Scientist: The target is a DUF6036 domain-containing protein from Chloroflexota: MNSKQIEQYFMFLGQKLDEIKIKASVILLGGALMVTQIGNRKSTQDIDVVIATNDRHTYQAIQSAVQLVAKEKNLSPSWLNDDVTIIVDQIGKPKAPRQWKTFSNLTVYIPEFEYMLALKLFSGRPQDDRDIRALAQRLQIHTKTQAWSIVNTYIPFNQLSMRNQYTTQAIDRCFTQ

The starting design is a 73-residue minibinder: MTEKEAAERYFESLEFLKKKRLEKLGSGDDGDVSTFSDEDISNNPELKEALSIVINYYLDNSSSEIRAVLASQ

Predicted complex (target, then binder):
């Protein structure tokens, strides 16, 4: 999925939600965030979101709408999924998500890019180094001390202490100062 | 354990966690109902194991990468 396809699929979901009289808010994360907001990546496999509701009925209705779009548009059942919510719930949440766009009954929020940088540094995967560098450049983060400050803002110490070597290696690879 | 078996274990644990989260979401609980507390984890070995599996696998792989392992065989 490229940036235009991601917005088109959000519109299909928003229209489906309108048909069933449900309003939904999601926080966009992962590769689709990079494709749409940063543009360092041209495509992604799926759309990772956090579904922002505390109501079980609303949550289940949103998931049903996602599956109806998948069926109607011949997409993978996982084209939009909230698997990342398990990680966000345990590792850390964005502090200041912003509204990006509204697609009929769907409102899409984005996290502060500092949060996304913190998550990618915490994960420490080498395949994310291009994303880390692109986020750092956008944020004007230049030093290892600045990178660590970002991680420590969002990732609890007990989580960070268990994977510290991966974060250290990612910072060493991506920051020279 | 094979890559396929690890991927299957990941999605089984993820499904379990999503079900448990959904139960908390719809129970009328206030506050951080979407977050498993330290007490919840310490009192439920199945919850603790599933969280360990999912967090470690997700940090090393994305869900789409893990799905690709299942699709390859």

How does it sit?

Colleague: Its first and third helices flank the target's Asp83-to-Gln90 stretch, with further contacts around target Arg56, Phe122 and Arg163. Every structure and outcome here is computed, with the interface assessed in models rather than measured.

Scientist: Binder Lys18 forms salt bridges with target Asp82 and Asp83. Does lysine 18 to glutamine tighten or loosen the modelled complex?

Colleague: It loosens it. Gln18 only hydrogen-bonds to Asp83, and binder Arg21 leaves target Asp89 for Asp82. This acidic patch probably prefers a positive partner.

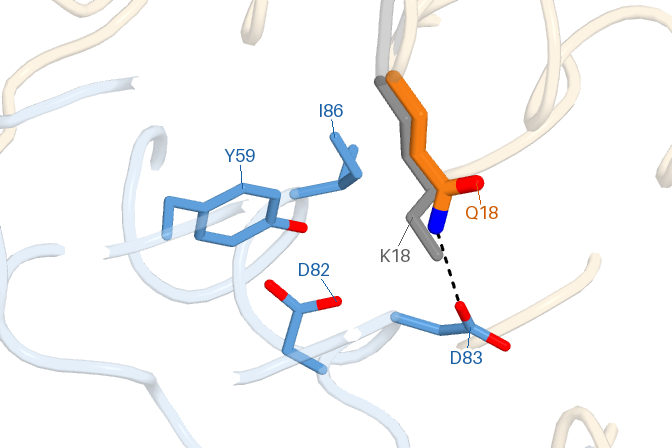
Lysine 18 to glutamine near target Asp82 and Asp83, with the old side chain gray, the new orange and target residues blue. These views use one predicted model apiece and draw its polar contacts as dashes; the text follows the consensus of the predictions, so the two can differ.

Scientist: Back on the starting template, Tyr58 rests against target Val84 and Ile87. Characterise tyrosine 58 to isoleucine.

Colleague: Unfavourable: predicted binding suffers. Ile58 reaches only Ile87, so the larger ring seems to cover this hydrophobic surface better.

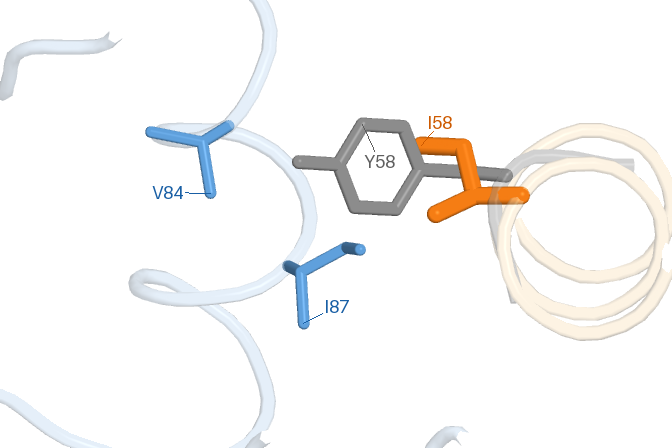
Tyrosine 58 to isoleucine beside target Val84 and Ile87.

Scientist: Next come lysine 18 to alanine, valine 54 to tryptophan, tyrosine 58 to asparagine and glutamate 65 to leucine. Val54 touches target Ile86; Glu65 grazes target Arg125 and Gln127. Is the hold reduced?

Colleague: Yes, the predicted hold drops sharply, with no reliable placement. Removing both Lys18's charge and Tyr58's ring may contribute.

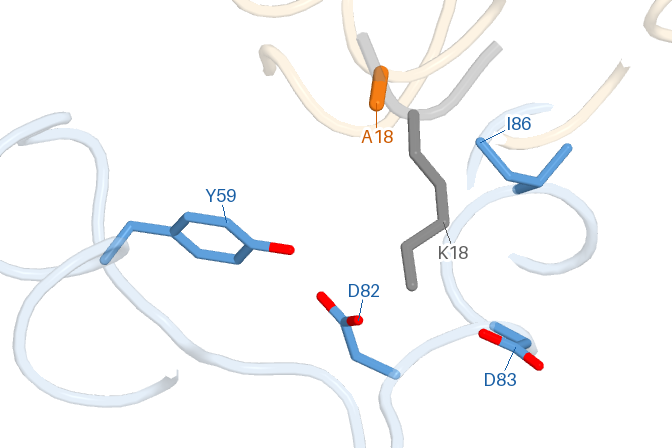
Lysine 18 to alanine, overlaid on the earlier pose near target Asp82 and Asp83.

Scientist: Loop residue Ser62 brushes target Arg125. Tell me what serine 62 to glycine does to affinity.

Colleague: It raises predicted affinity, and this becomes the template. Gly62 still only brushes Arg125, and Lys18 loses target Asp82, so contacts don't explain the gain.

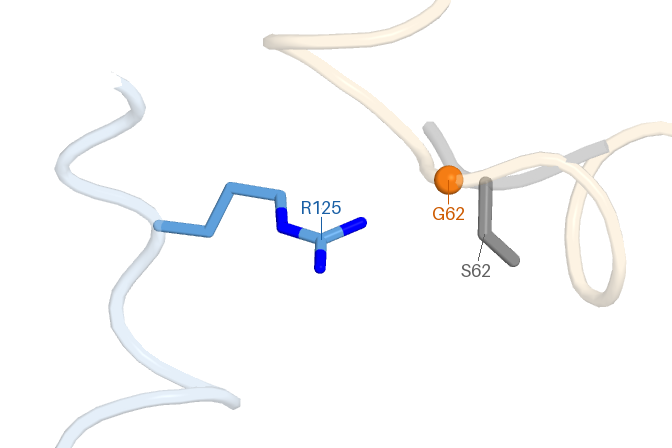
Serine 62 to glycine near target Arg125.

Scientist: Leu22 and Leu25 lie against target Arg56 and Tyr59; Val54 now skims target Ile86 and Ile87. Evaluate leucine 22 to asparagine, leucine 25 to asparagine and valine 54 to tyrosine: better, worse or equivalent?

Colleague: A much worse predicted binder, whose position is uncertain. Small polar groups may pack poorly where the leucines sat, though Tyr54 could share the blame.

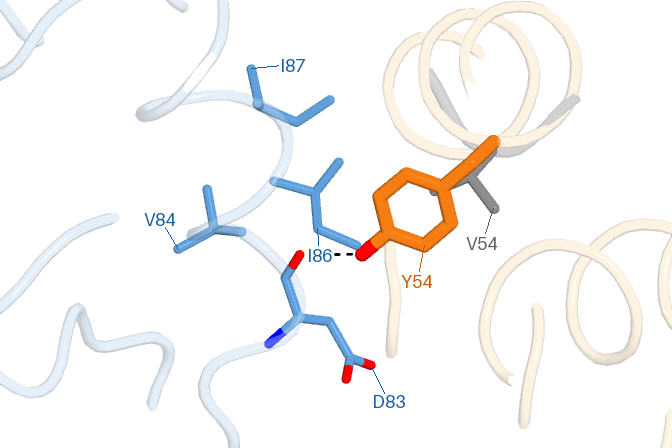
Valine 54 to tyrosine near target Ile86 and Ile87.

Scientist: Leu14 touches target Asp83, and Asp60 pairs with target Arg163. Is binding lost with leucine 14 to arginine, valine 54 to phenylalanine and aspartate 60 to serine?

Colleague: No, predicted binding is roughly preserved; the template stays. Arg14 takes over Lys18's bridge to Asp83, Phe54 covers target Asp83, Ile86 and Ile87, and the Arg163 bridge disappears. Gains and losses may cancel.

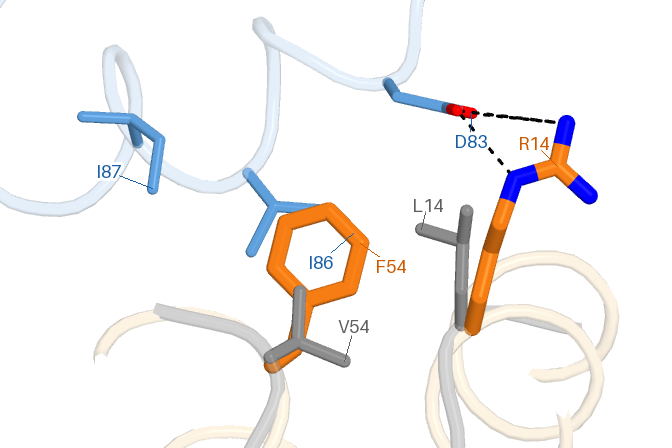
Valine 54 to phenylalanine and leucine 14 to arginine by target Asp83, Ile86 and Ile87.

Scientist: Glu23 and Asn61 make backbone hydrogen bonds to target Arg56 and Arg125, respectively. Do glutamate 23 to aspartate, leucine 25 to histidine, asparagine 61 to proline and glutamate 65 to valine tighten or loosen the complex?

Colleague: They greatly loosen the modelled complex, leaving no trustworthy pose. Proline might distort the third helix's end, but its effect isn't isolated.

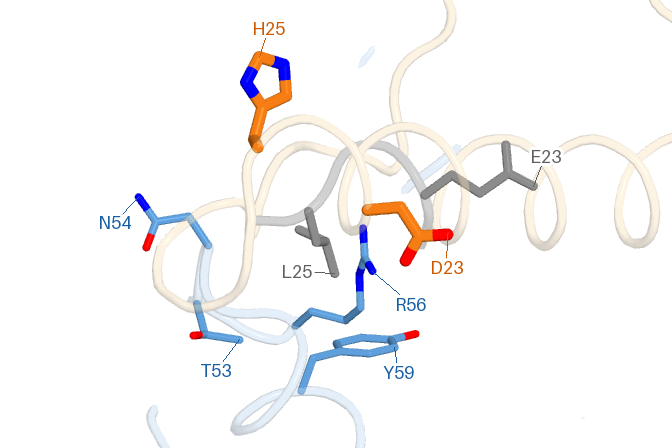
Leucine 25 to histidine and glutamate 23 to aspartate, overlaid on the earlier pose near target Arg56 and Tyr59.

Scientist: Ile55 contacts target Ile87 and Gln90, Ser34 grazes target Asp89, and Ile66 and Ala68 lack steady partners. Characterise serine 34 to proline, isoleucine 55 to phenylalanine, isoleucine 66 to tyrosine and alanine 68 to lysine.

Colleague: Favourable: predicted binding improves, and all four enter the template. Phe55 additionally reaches target Ile91, Phe122 and Gln159, while Lys68 meets target Gln45. The ring plausibly fills a largely hydrophobic recess, though the credit can't be separated.

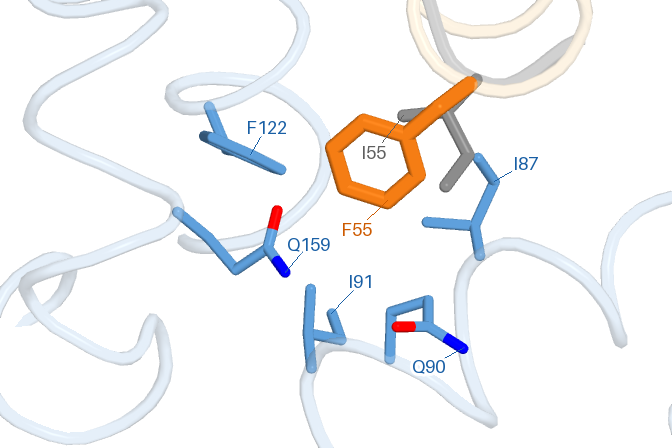
Isoleucine 55 to phenylalanine among target Ile87, Gln90, Ile91, Phe122 and Gln159.

Scientist: Leu25 touches target Asn54, Arg56 and Tyr59. Does leucine 25 to histidine alone reduce the hold?

Colleague: No, the predicted hold is about the same, so Leu25 stays. Histidine keeps those contacts and adds target Asp55, suggesting this partly polar surface accepts either.

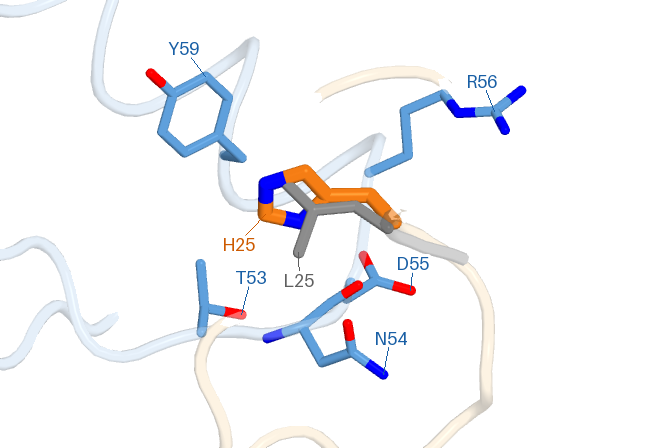
Leucine 25 to histidine beside target Asn54, Asp55, Arg56 and Tyr59.

Scientist: Tyr10 grazes target Asp83, which Lys18 bridges; Leu17 touches target Ile86, and Arg21 bridges target Asp89. What do tyrosine 10 to histidine, leucine 17 to methionine, lysine 18 to leucine and arginine 21 to tyrosine do to affinity?

Colleague: They lower predicted affinity substantially. The binder shifts, and of the four only Met17 retains even faint contact. Losing both positive charges probably unmoors the first helix.

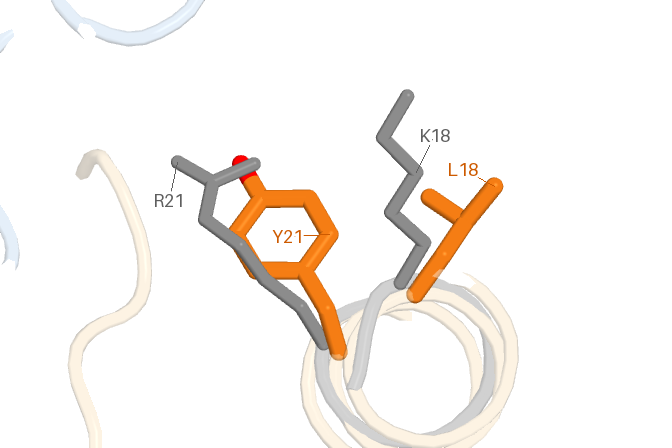
Arginine 21 to tyrosine and lysine 18 to leucine, with the old binder overlaid on the new pose and no target residue close enough to draw.

Scientist: Asp30 has a backbone hydrogen bond with target Asn54, Ser63 bonds to target Asp83, and Glu65 has no steady partner. Evaluate leucine 17 to methionine, aspartate 30 to glutamate, serine 63 to threonine and glutamate 65 to arginine.

Colleague: A worse predicted binder. Met17 and Thr63 keep their partners, while Glu30 leaves Asn54 to neighbouring loop residues. The cause is unclear.

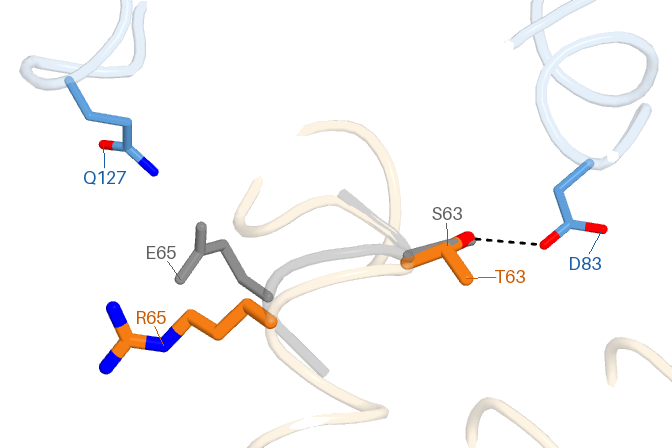
Serine 63 to threonine and glutamate 65 to arginine near target Asp83 and Gln127.

Scientist: Glu23 still has its backbone bond with target Arg56. Is binding lost with glutamate 23 to aspartate alone?

Colleague: No, predicted binding is essentially preserved, and the template stands. The bond persists, presumably because side-chain length matters little to it.

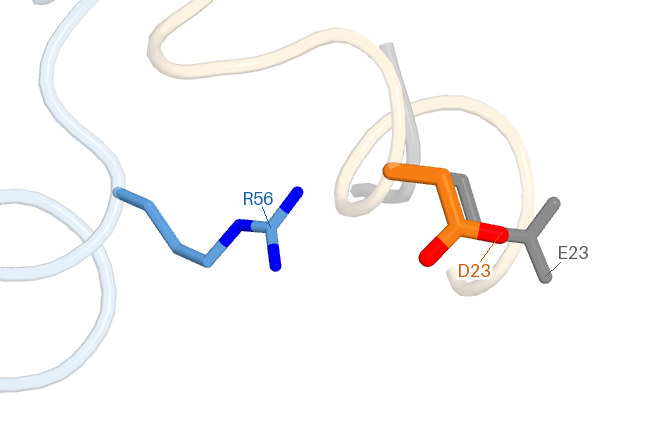
Glutamate 23 to aspartate near target Arg56.

Scientist: Glu12 and Lys19 lack steady partners, and Thr35 skims target Asp89. Do glutamate 12 to lysine, lysine 19 to glutamate and threonine 35 to leucine tighten or loosen the complex?

Colleague: They tighten the modelled complex, giving a new template. Glu19 bridges target Arg56 as the backbone bonds there disappear. Leu35 lies against Asp89, with backbone bonds to it and target Gln90; Lys12 stays clear. Charge matching and a better-seated loop could both help.

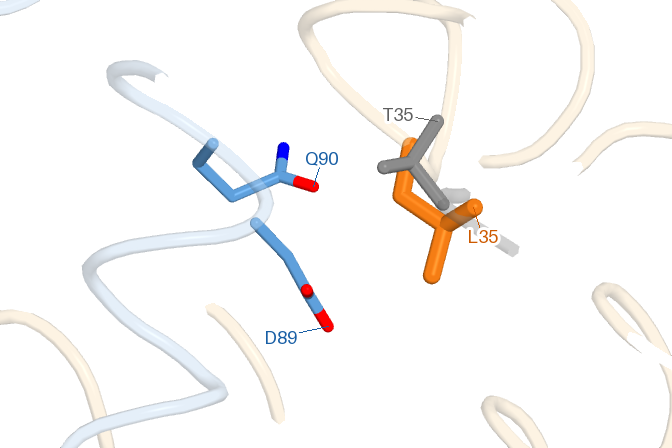
Threonine 35 to leucine beside target Asp89 and Gln90.

Scientist: Alongside Leu35, Phe36 touches target Gln90; Gly62 remains near target Arg125. Characterise leucine 35 to threonine, phenylalanine 36 to leucine and glycine 62 to glutamate.

Colleague: Strongly unfavourable: predicted binding suffers. Thr35 loses the backbone bonds and Leu36 disengages. Glu62 bridges Arg125 but approaches target Asp48 and Asp128, so repulsion may compound the loop's losses.

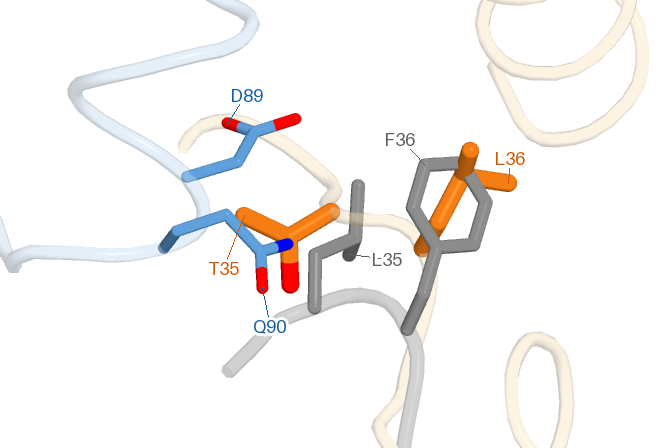
Leucine 35 to threonine and phenylalanine 36 to leucine by target Asp89 and Gln90.

Scientist: Lys68 now only grazes target Gln45. Does lysine 68 to asparagine reduce the hold?

Colleague: No, the predicted hold hardly changes, and Lys68 stays. Asn68 hydrogen-bonds to Gln45, but such a peripheral bond probably adds little over one to water.

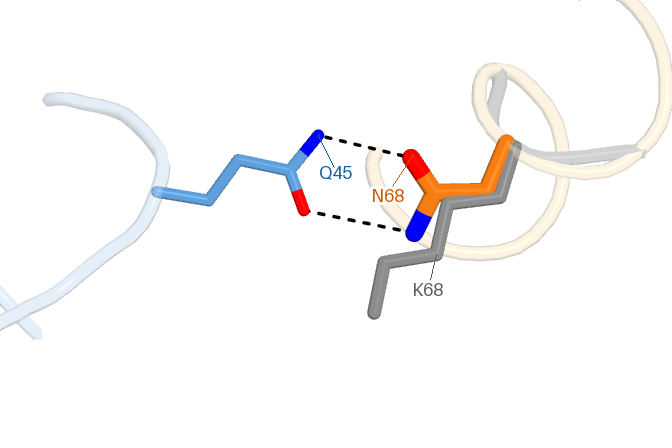
Lysine 68 to asparagine near target Gln45.

Scientist: Arg21 bridges target Asp89, Pro34 touches target Gln90, and Phe55 occupies its recess. Tell me what arginine 21 to histidine, proline 34 to histidine and phenylalanine 55 to lysine do to affinity.

Colleague: Predicted affinity falls steeply. His21 trades the bridge for contact with target Tyr59, and His34 hydrogen-bonds to Asp89. Lys55 bonds to target Gln159 but loses target Phe122. The missing bridge and a charge in hydrophobic surroundings are both plausible costs.

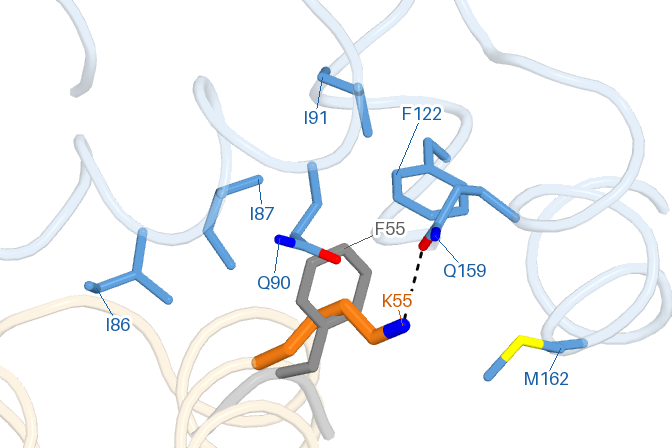
Phenylalanine 55 to lysine among target Ile87, Gln90, Phe122 and Gln159.

Scientist: Leu14, Leu17 and Val33 touch target Asp83, Ile86 and Ile91, respectively; Glu23 skims target Arg56. Evaluate leucine 14 to phenylalanine, leucine 17 to phenylalanine, glutamate 23 to histidine and valine 33 to leucine.

Colleague: A far worse predicted binder. Both rings keep their partners, but Leu33 moves from Ile91 toward target Asp89 and Lys93, and Lys18 loses Asp83. Extra bulk may displace the first helix.

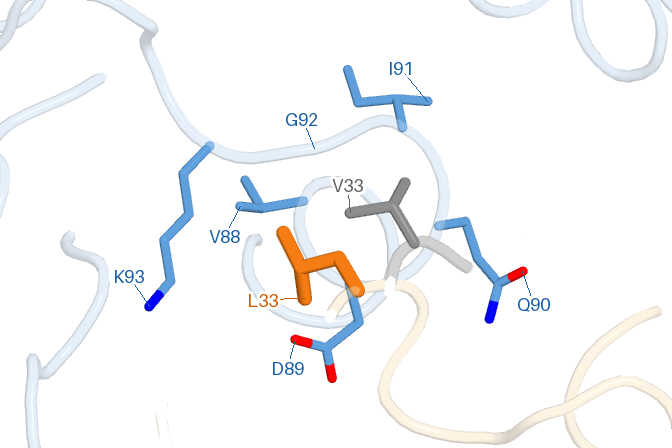
Valine 33 to leucine near target Asp89, Ile91, Gly92 and Lys93.

Scientist: Which design is best overall, and what does this target want?

Colleague: The template carrying Lys12, Glu19, Pro34, Leu35, Phe55, Gly62, Tyr66 and Lys68, confidently placed and predicted to bind far better than the start: MTEKEAAERYFKSLEFLKEKRLEKLGSGDDGDVPLFSDEDISNNPELKEALSIVFNYYLDNGSSEYRKVLASQ

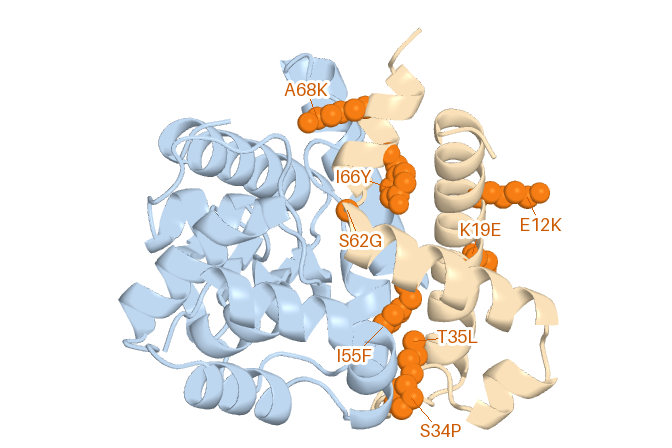
The final complex, with the target pale blue, the binder pale orange and side chains differing from the start as orange spheres.

Colleague: The predictions favour positive residues at binder positions 18 and 21, facing target Asp82, Asp83 and Asp89, and an acid at 19 facing target Arg56. They favour aromatic rings at 55 and 58 over the target's hydrophobic Val84, Ile87 and Phe122 surface, with Leu35 and Phe36 against target Asp89 and Gln90, and glycine at 62. Positions 23, 25 and 68 tolerate the single replacements tried.

They argue against neutralising 18 or swapping the ring at 58 for a smaller side chain. More tentatively, since these replacements come in groups, they discourage charge at 55, acid at 62, proline at 61 and paired aromatic rings at 14 and 17.